# Nanobody design against ribonuclease VapC

The target is ribonuclease VapC from Actinomycetes.

Target sequence: MIIADTNVVSELMRREPDGAVVAWSEALARHEVGITAITVEEIERGIGRLPQGHRRDDLARRWQSIIDHHADGVLPYDESAARATARLLVKAEAAGRTISLADAEIAGICLALASDLATRNVKDFRDIEGLTVIDPWLT

Starting nanobody, numbered sequentially: QVQLVESGGGLVQPGGRLRLSCAASGFTFKYAIMQWYRQSPGTERELVAAIQSKNGRTDYGDSVKGRFTISRDNAKTTVYLEMNSLKPEDTATYYCSALILGRDYWGRGTQVTVSS

The two are predicted to dock like this:
């Protein structure tokens, strides 16, 4: 399974998304791509900050279309993910590296599920032991 | 391949009614959000109606609310637009659209002309 980071999901919601990202997403069966509960919070918070109007309604429908295709598959931040997140945060601190809590939680879910991460921000994740990182923009 | 084929357009007098259909294929219809858009020459495409797959929730453009009804038949993979109390302002090309994984797919459109 490949887990899409928030920036990949956000790109797919744009009116003119990057052609490489679109091609990447269309080449995968819907069973091969997951989204996390962390991404749900980030996307819905971003939409909720917009003033009422056509733009907010359009983004909400686009987001709903993504959720509907993952009906069985929003991935939780559970105990296994939390334990993996704690380990990677301690390692990052010991190495003097900063990682945001949201990024660490997404990576923790990936590690707990033995799944690869698709993201634009490869550098933010590349030093996490056991995590394979894919850049859909370069495909 | 996503395919959307609209039908049911035509010429109708003010106050009249029409029913548009959109036959869909090439994707899992029951997961897609189905939409009708319209466009008149010199204007931007505008949302007329949308219907969600799971809860059947509908949204309508302000100018058509109360006059138009969107519906879907998942068994026939078809979306409909019932248009009542038609006005000259409703004259446009009507496009069927499917929203799939955040992206729009479009039919070729069907013309609706409301004129005396």
């Amino acid at each position: 399974m490949i887990i899409a980071d928030t920036n990949v999901v956000s790109e797919l919601m744009r009116r003119e998304p990057d052609g490489a990202v679109v091609a990447w997403s269309e080449a995968l069966a819907r069973h091969e791509v997951g989204i996390t509960a962390i991404t749900v919070e980030e996307i819905e918070r971003g939409i909720g900050r917009l003033p009422q109007g056509h733009r907010r309604d359009d983004l909400a429908r686009r987001w709903q279309s993504i959720i509907d295709h993952h009906a069985d598959g929003v991935l939780p931040y559970d105990e296994s993910a939390a334990r993996a997140t704690a380990r990677l945060l301690v390692k990052a601190e010991a190495a003097g590296r900063t990682i945001s809590l949201a990024d660490a939680e997404i990576a923790g879910i990936c590690l707990a599920l033995a799944s690869d991460l698709a993201t634009r921000n490869v550098k933010d994740f590349r030093d996490i032991e056991g995590l394979t990182v894919i850049d859909p923009w370069l495909t | 391949q996503v395919q959307l084929v609209e039908s049911g357009g035509g010429l109708v007098q003010p106050g009249g009614r029409l029913r548009l259909s959109c036959a869909a294929s090439g994707f899992t219809f029951k997961y897609a959000i189905m939409q009708w858009y319209r466009q008149s020459p010199g204007t931007e495409r505008e949302l007329v109606a949308a219907i969600q797959s799971k809860n059947g929730r509908t949204d309508y453009g302000d100018s058509v609310k109360g006059r138009f009804t969107i519906s879907r038949d998942n068994a026939k993979t078809t979306v409909y637009l019932e248009m009542n109390s038609l006005k000259p302002e409703d004259t446009a090309t009507y496009y069927c659209s499917a929203l799939i994984l955040g992206r729009d797919y479009w039919g070729r459109g069907t013309q609706v002309t409301v004129s005396s």

All structures and changes in binding described here come from prediction, not experiment.

## I100W and G102N

Together, I100W and G102N in CDR3 are predicted to weaken binding sharply. In the starting design, Ile100 rests on target His69, and the Gly102 backbone hydrogen-bonds to target Arg62 and Ser65. The variant cannot be placed reliably on the target, so its contacts offer no explanation.

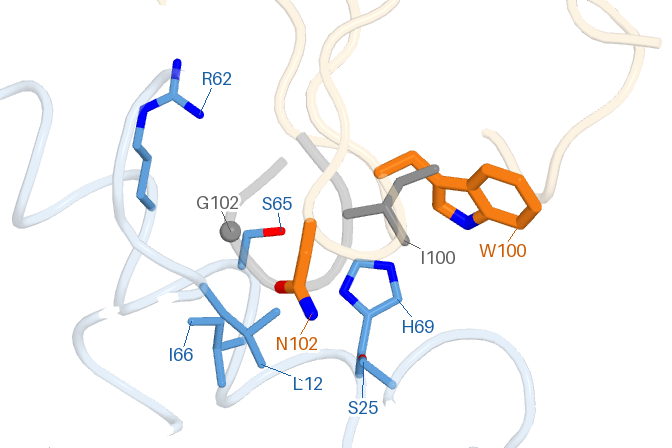
G102N and I100W near target Arg62, Ser65 and His69, with old side chains gray, new ones orange and target residues blue. The close-ups each come from a single predicted structure, whose polar contacts are dashed; a bond that most other predictions lack is treated as absent in the text.

## L101A

L101A is a predicted gain and becomes the reference. Alanine packs against target His69 as leucine did, although neighboring Ile100 loses its packing there. A methyl group seems sufficient, and may let CDR3 sit more comfortably against the target helix.

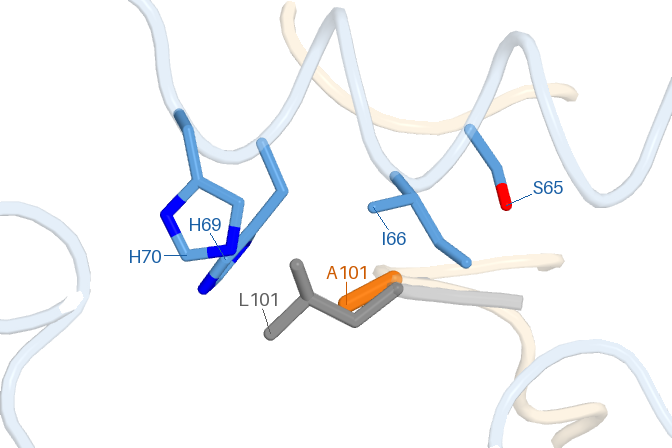
L101A beside target Ile66 and His69.

## Y31F, Q52I and A101L

Combining Y31F, Q52I and A101L is expected to hurt. In CDR1, Tyr31 lies against target Arg30 and Ala71, whereas phenylalanine only grazes Asp68 and His69. Position 52 in CDR2 remains marginal. Leu101 still meets target His69, but undoes the earlier gain and may account for part of the loss.

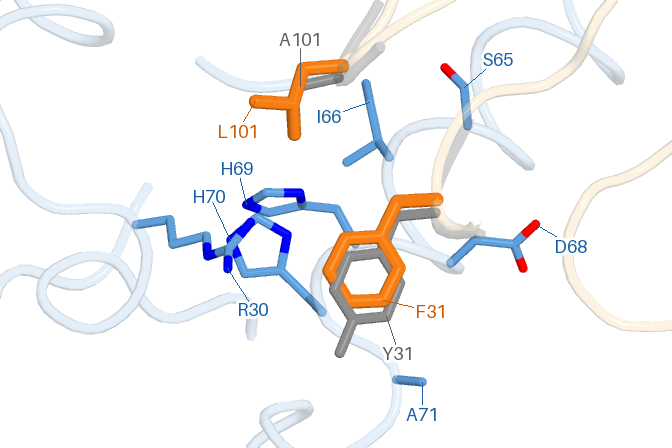
A101L and Y31F with target Arg30, His69 and Ala71.

## Q52E and G102V

With Q52E and G102V, the nanobody is a poorer predicted binder. Glu52 only brushes the target. Val102 trades glycine's backbone hydrogen bonds for packing on target Leu12, Val22 and Ile66. Binder Ala101 picks up a backbone bond to target Ser65, while Leu99 leaves target Arg61, suggesting that the loop shifts to accommodate valine.

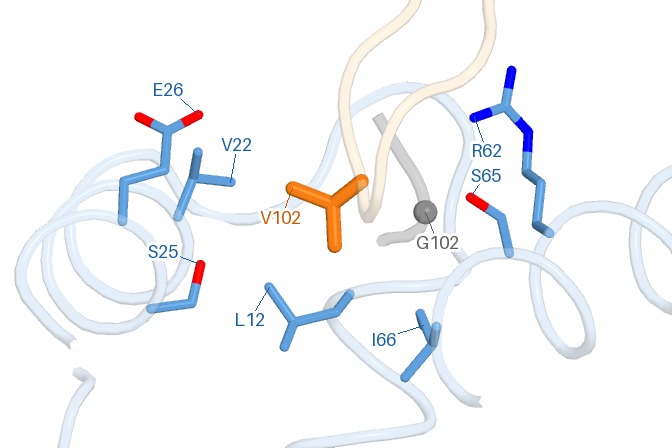
G102V among target Leu12, Val22, Arg62 and Ile66.

## A50Q

A50Q in CDR2 is predicted to weaken binding. Both alanine and glutamine make only glancing contact with target Arg61, so the contacts leave the loss unexplained.

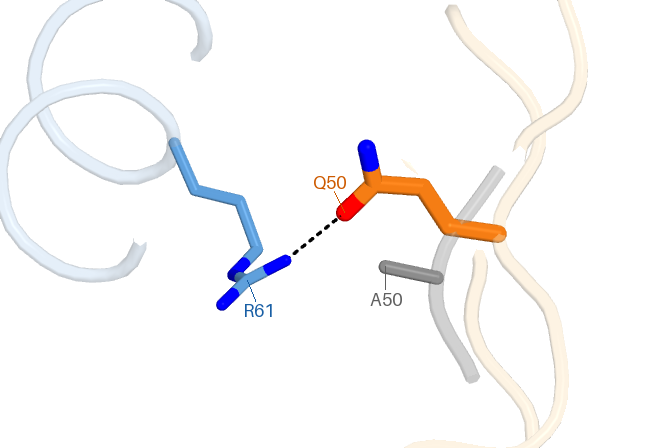
A50Q next to target Arg61.

## Q35S, I100P and D104E

Q35S, I100P and D104E bring a large predicted loss. In the reference, Gln35 lightly touches target Arg61, Ile100 skims Ser65 and His69, and Asp104 forms a salt bridge with Arg62. No dependable complex emerges for the variant. Proline could distort CDR3, but its effect is not isolated.

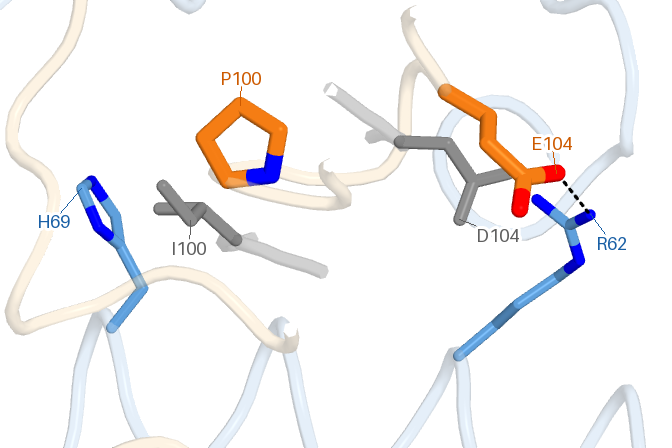
D104E and I100P with target Arg62 and His69.

## A101F and D104E

The pair A101F and D104E is expected to hurt. Phe101 reaches beyond target His69 to Leu12, Ser25, Val33, Ile66 and His70, while binder Leu99 loses target Ser65. Glu104 keeps the bridge to target Arg62 but approaches the like-charged Asp58. The ring's extra contacts may come at the cost of the loop's fit.

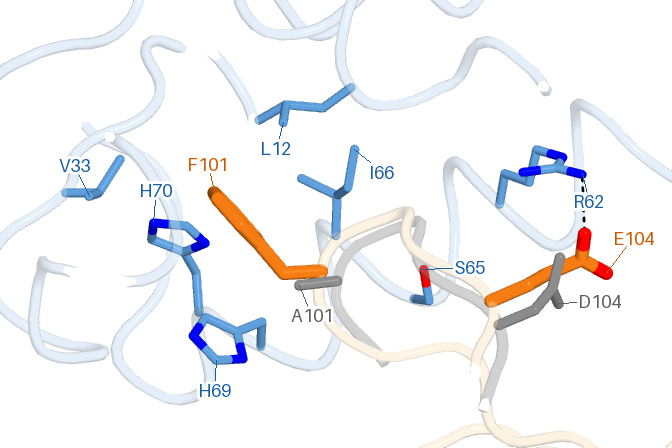
A101F and D104E near target Leu12, Val33, Arg62 and His69.

## I33Q, Q52S and G102W

Changing I33Q, Q52S and G102W at once is predicted to weaken binding greatly. Position 52 has little contact to lose, but Ile33 in CDR1 packs on target Arg61, Gln64 and Ser65. The variant's placement is uncertain. A polar group at 33 or a bulky ring at the closely held Gly102 could each be responsible.

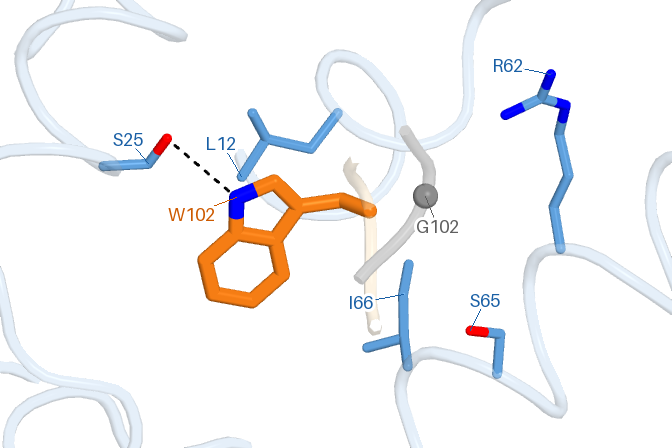
G102W with target Leu12, Arg62 and Ser65.

## Y31W, A101L and G102K

Y31W, A101L and G102K make a much poorer predicted binder, again without a trustworthy complex. All three enlarge contacting residues: Tyr31 at target Arg30, Ala101 at His69, and Gly102 at Arg62 and Ser65. Crowding is plausible but unconfirmed.

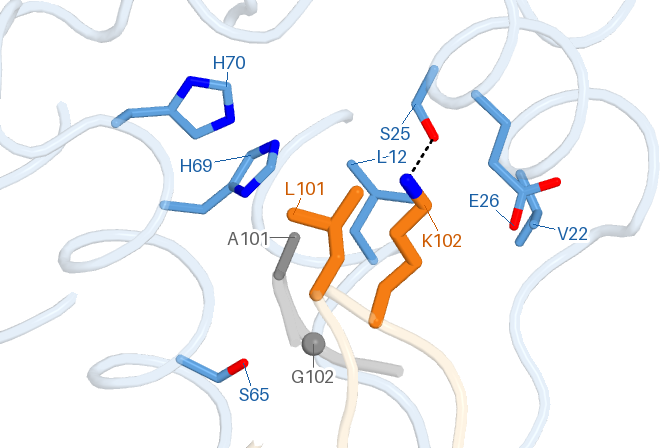
G102K and A101L near target Val22, Ser65 and His69.

## I100R and A101L

For I100R with A101L, the predicted loss is large. Arg100 grazes target Ser65 and gives up isoleucine's light touch on His69, while Leu101 maintains packing there. Such small contact differences do not explain the size of the drop.

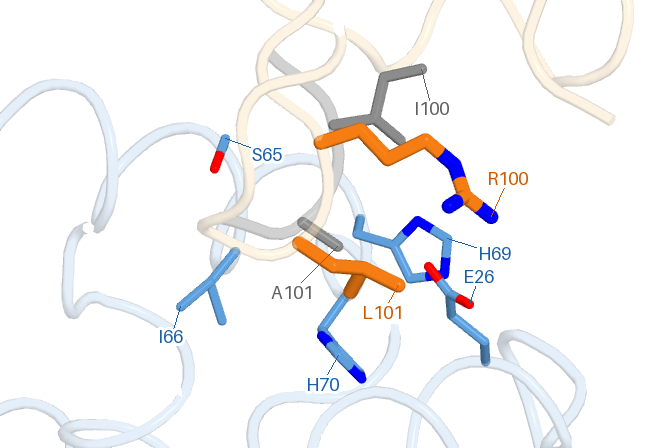
A101L and I100R beside target Ser65 and His69.

## Q52E, D59E and D104E

Q52E, D59E and D104E together are predicted to strengthen binding, and this variant becomes the reference. Glu52 still only skims target Gln64. In CDR2, Glu59 retains aspartate's salt bridge to target Arg61 and adds packing against it, despite nearing Asp57. Glu104 bridges to target Arg15 as well as Arg62.

Glutamate's extra methylene probably helps it reach these arginines, though no single change can be credited. Q52E and D104E also appear in earlier losses, which points to their partners in those variants as the likelier problem.

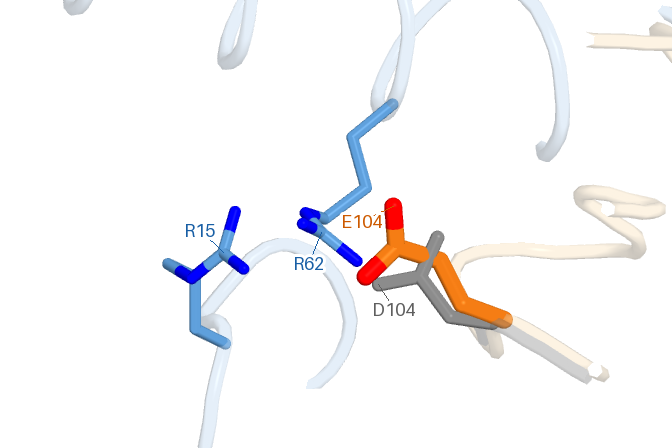
D104E with target Arg15 and Arg62.

## T28S and Y31F

T28S and Y31F leave predicted binding essentially unchanged, and neither is kept. Position 28 in CDR1 has no lasting target contact with either residue. Phe31 packs on target Arg30 as tyrosine does, so the hydroxyl appears dispensable here.

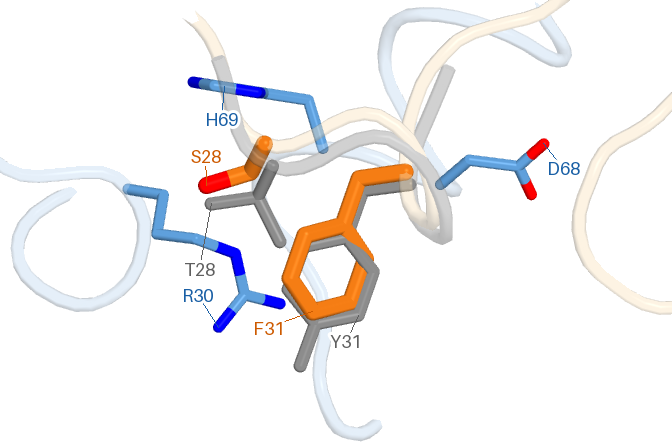
Y31F and T28S, shown with target Arg30, Asp68 and His69.

## Y31L and S53V

Y31L with S53V is expected to help, and both carry forward into the reference. Leu31 preserves packing on target Arg30 without an aromatic ring. Val53 in CDR2 gives up serine's hydrogen bond to target Asp68, while binder Glu52 settles against Gln64 and Asp68 despite the latter's matching charge. Binder Arg103 loses target Val22. Closer CDR2 packing may outweigh these costs, but the contacts give no clear answer.

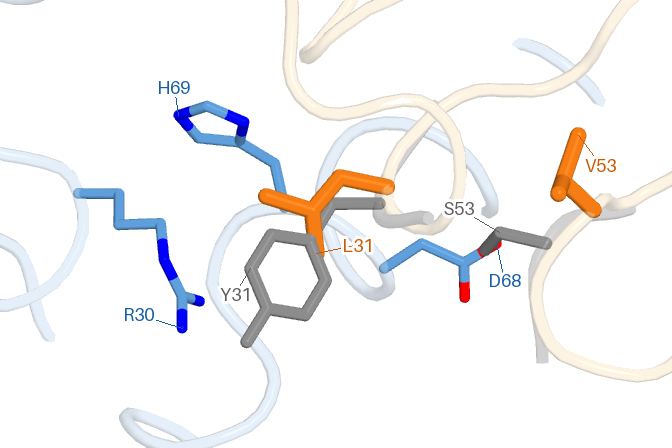
Y31L and S53V near target Arg30 and Asp68.

## L31R, E59P and L99G

L31R, E59P and L99G produce a steep predicted loss. Arg31 puts a positive charge beside target Arg30, Pro59 abandons the bridge to Arg61, and Gly99 in CDR3 loses leucine's packing on Arg61, Arg62 and Ser65. Binder Ile33 and Gln35 also let go of target Arg61. New contacts from Ile33 and Val53 to target Asp68 apparently cannot compensate.

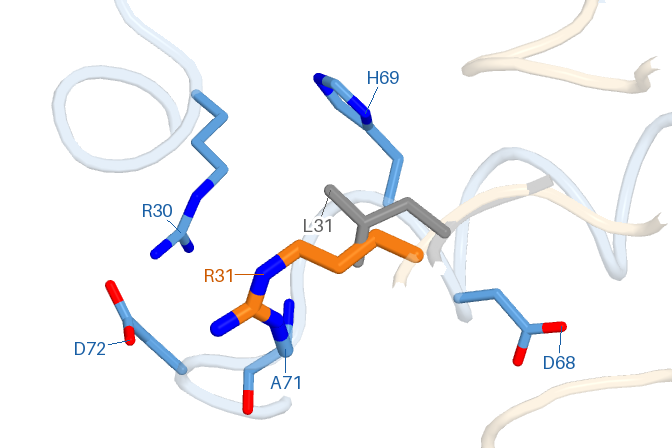
L31R beside target Arg30 and Asp68.

## L31I, E52K and E59D

The variant carrying L31I, E52K and E59D is a far poorer predicted binder. Lys52 replaces a charge repulsion with a salt bridge to target Asp68, which should be favorable in itself. However, Ile31 moves from target Arg30 to His69, the shorter Asp59 loses the bridge to Arg61, and framework Leu47 also leaves Arg61. That arginine may matter more than the new charge pair.

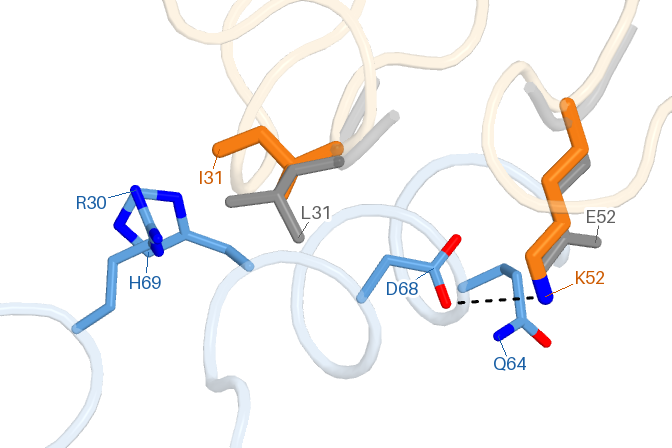
L31I and E52K with target Arg30, Asp68 and His69.

## E52N, I100S and Y105W

E52N, I100S and Y105W are expected to hurt badly. Asn52 swaps packing on target Gln64 and Asp68 for a hydrogen bond to Asp68, Ser100 bonds to His69, and Trp105 in CDR3 loses tyrosine's faint contact with Glu26. Binder Arg103 gains a bridge to target Glu26, but Leu31, Leu99 and Gly102 lose contacts with target Arg30, Ser65 and Arg62, respectively. The new polar contacts seem to come with a poorer overall fit.

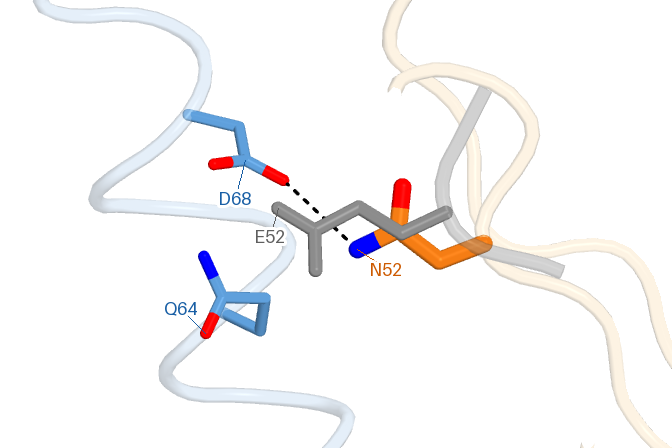
E52N next to target Gln64 and Asp68.

## L31Y, E59D and A101L

Restoring three starting residues through L31Y, E59D and A101L is predicted to weaken binding substantially. Tyr31 hydrogen-bonds to target Arg30 and packs more widely, Leu101 adds Ile66, and Arg103 bridges to Glu26. Yet Asp59 disengages from target Arg61, and Leu99 leaves Ser65. As before, the loss coincides with a broken Arg61 salt bridge.

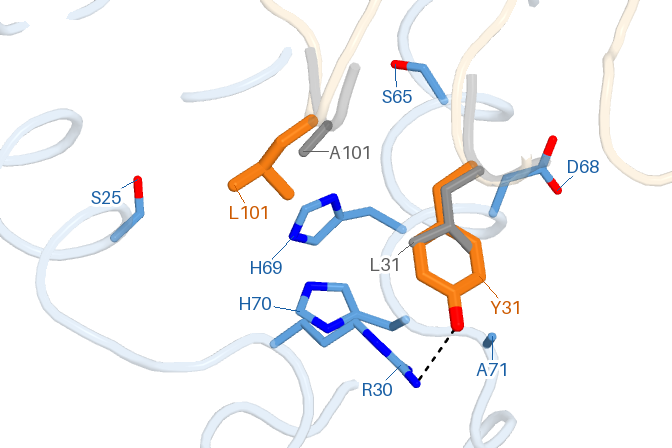
L31Y and A101L among target Arg30, Asp68, His69 and Ala71.

## R103F

R103F alone is a large predicted loss. In CDR3, Arg103 hydrogen-bonds to the backbone of target Leu12 and Arg14 and rests on Pro17. Phenylalanine packs on target Leu12 and Val22 but cannot donate those bonds. They appear to be worth more than the added hydrophobic contact and relief from repulsion by target Arg62.

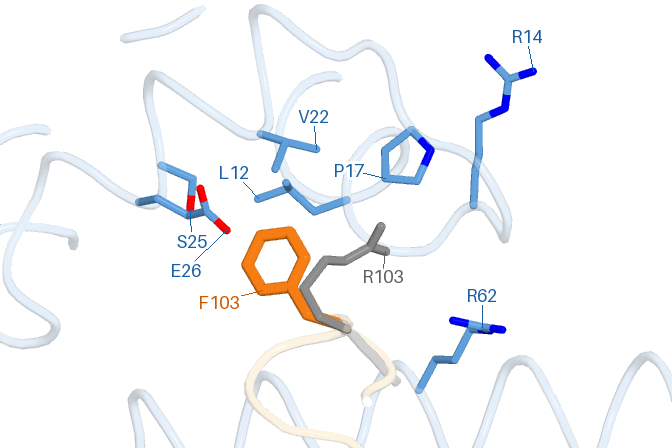
R103F near target Leu12, Arg14, Pro17 and Val22.

## Resulting design

The best design carries Y31L, Q52E, S53V, D59E, L101A and D104E. It is a much better predicted binder than the start, with a confidently modelled interface.

Final sequence: QVQLVESGGGLVQPGGRLRLSCAASGFTFKLAIMQWYRQSPGTERELVAAIEVKNGRTEYGDSVKGRFTISRDNAKTTVYLEMNSLKPEDTATYYCSALIAGREYWGRGTQVTVSS

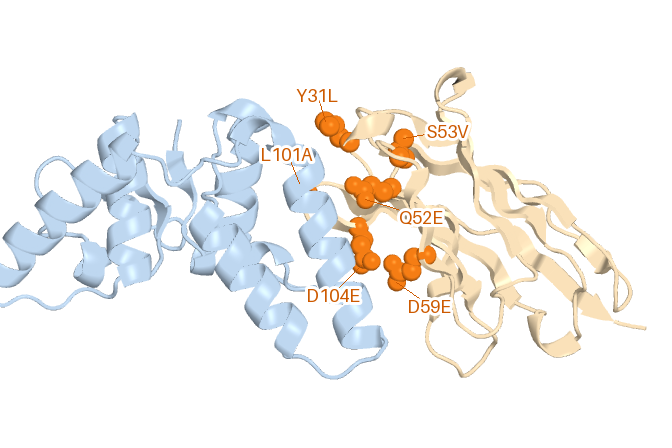
The final complex, with the target pale blue, the binder pale orange and side chains that differ from the start as orange spheres.

## What the predictions favor

The interface centers on the target helix bearing Arg61, Arg62 and Ser65. The predictions favor acidic partners for its arginines, with binder Glu59 at Arg61 and Glu104 at Arg62. Hydrophobic Ile33, Leu47 and Leu99 pack against this helix, and Gln35 adds a hydrogen bond to Arg61.

In CDR3, they favor a small residue at 101, glycine at 102 and arginine at 103 to bond with the target's loop backbone. Every variant replacing Ile100 or Gly102 is a predicted loss, although neither is changed alone. Toward the edge, binder Leu31 suffices against target Arg30, while Glu52 and Lys54 pack on target Asp68.

The predictions argue against bulk at binder positions 101 and 102, glutamine at 50, phenylalanine at 103 and, less certainly, positive charge at 31. They also discourage trading the hold on target Arg61 for extra contacts elsewhere.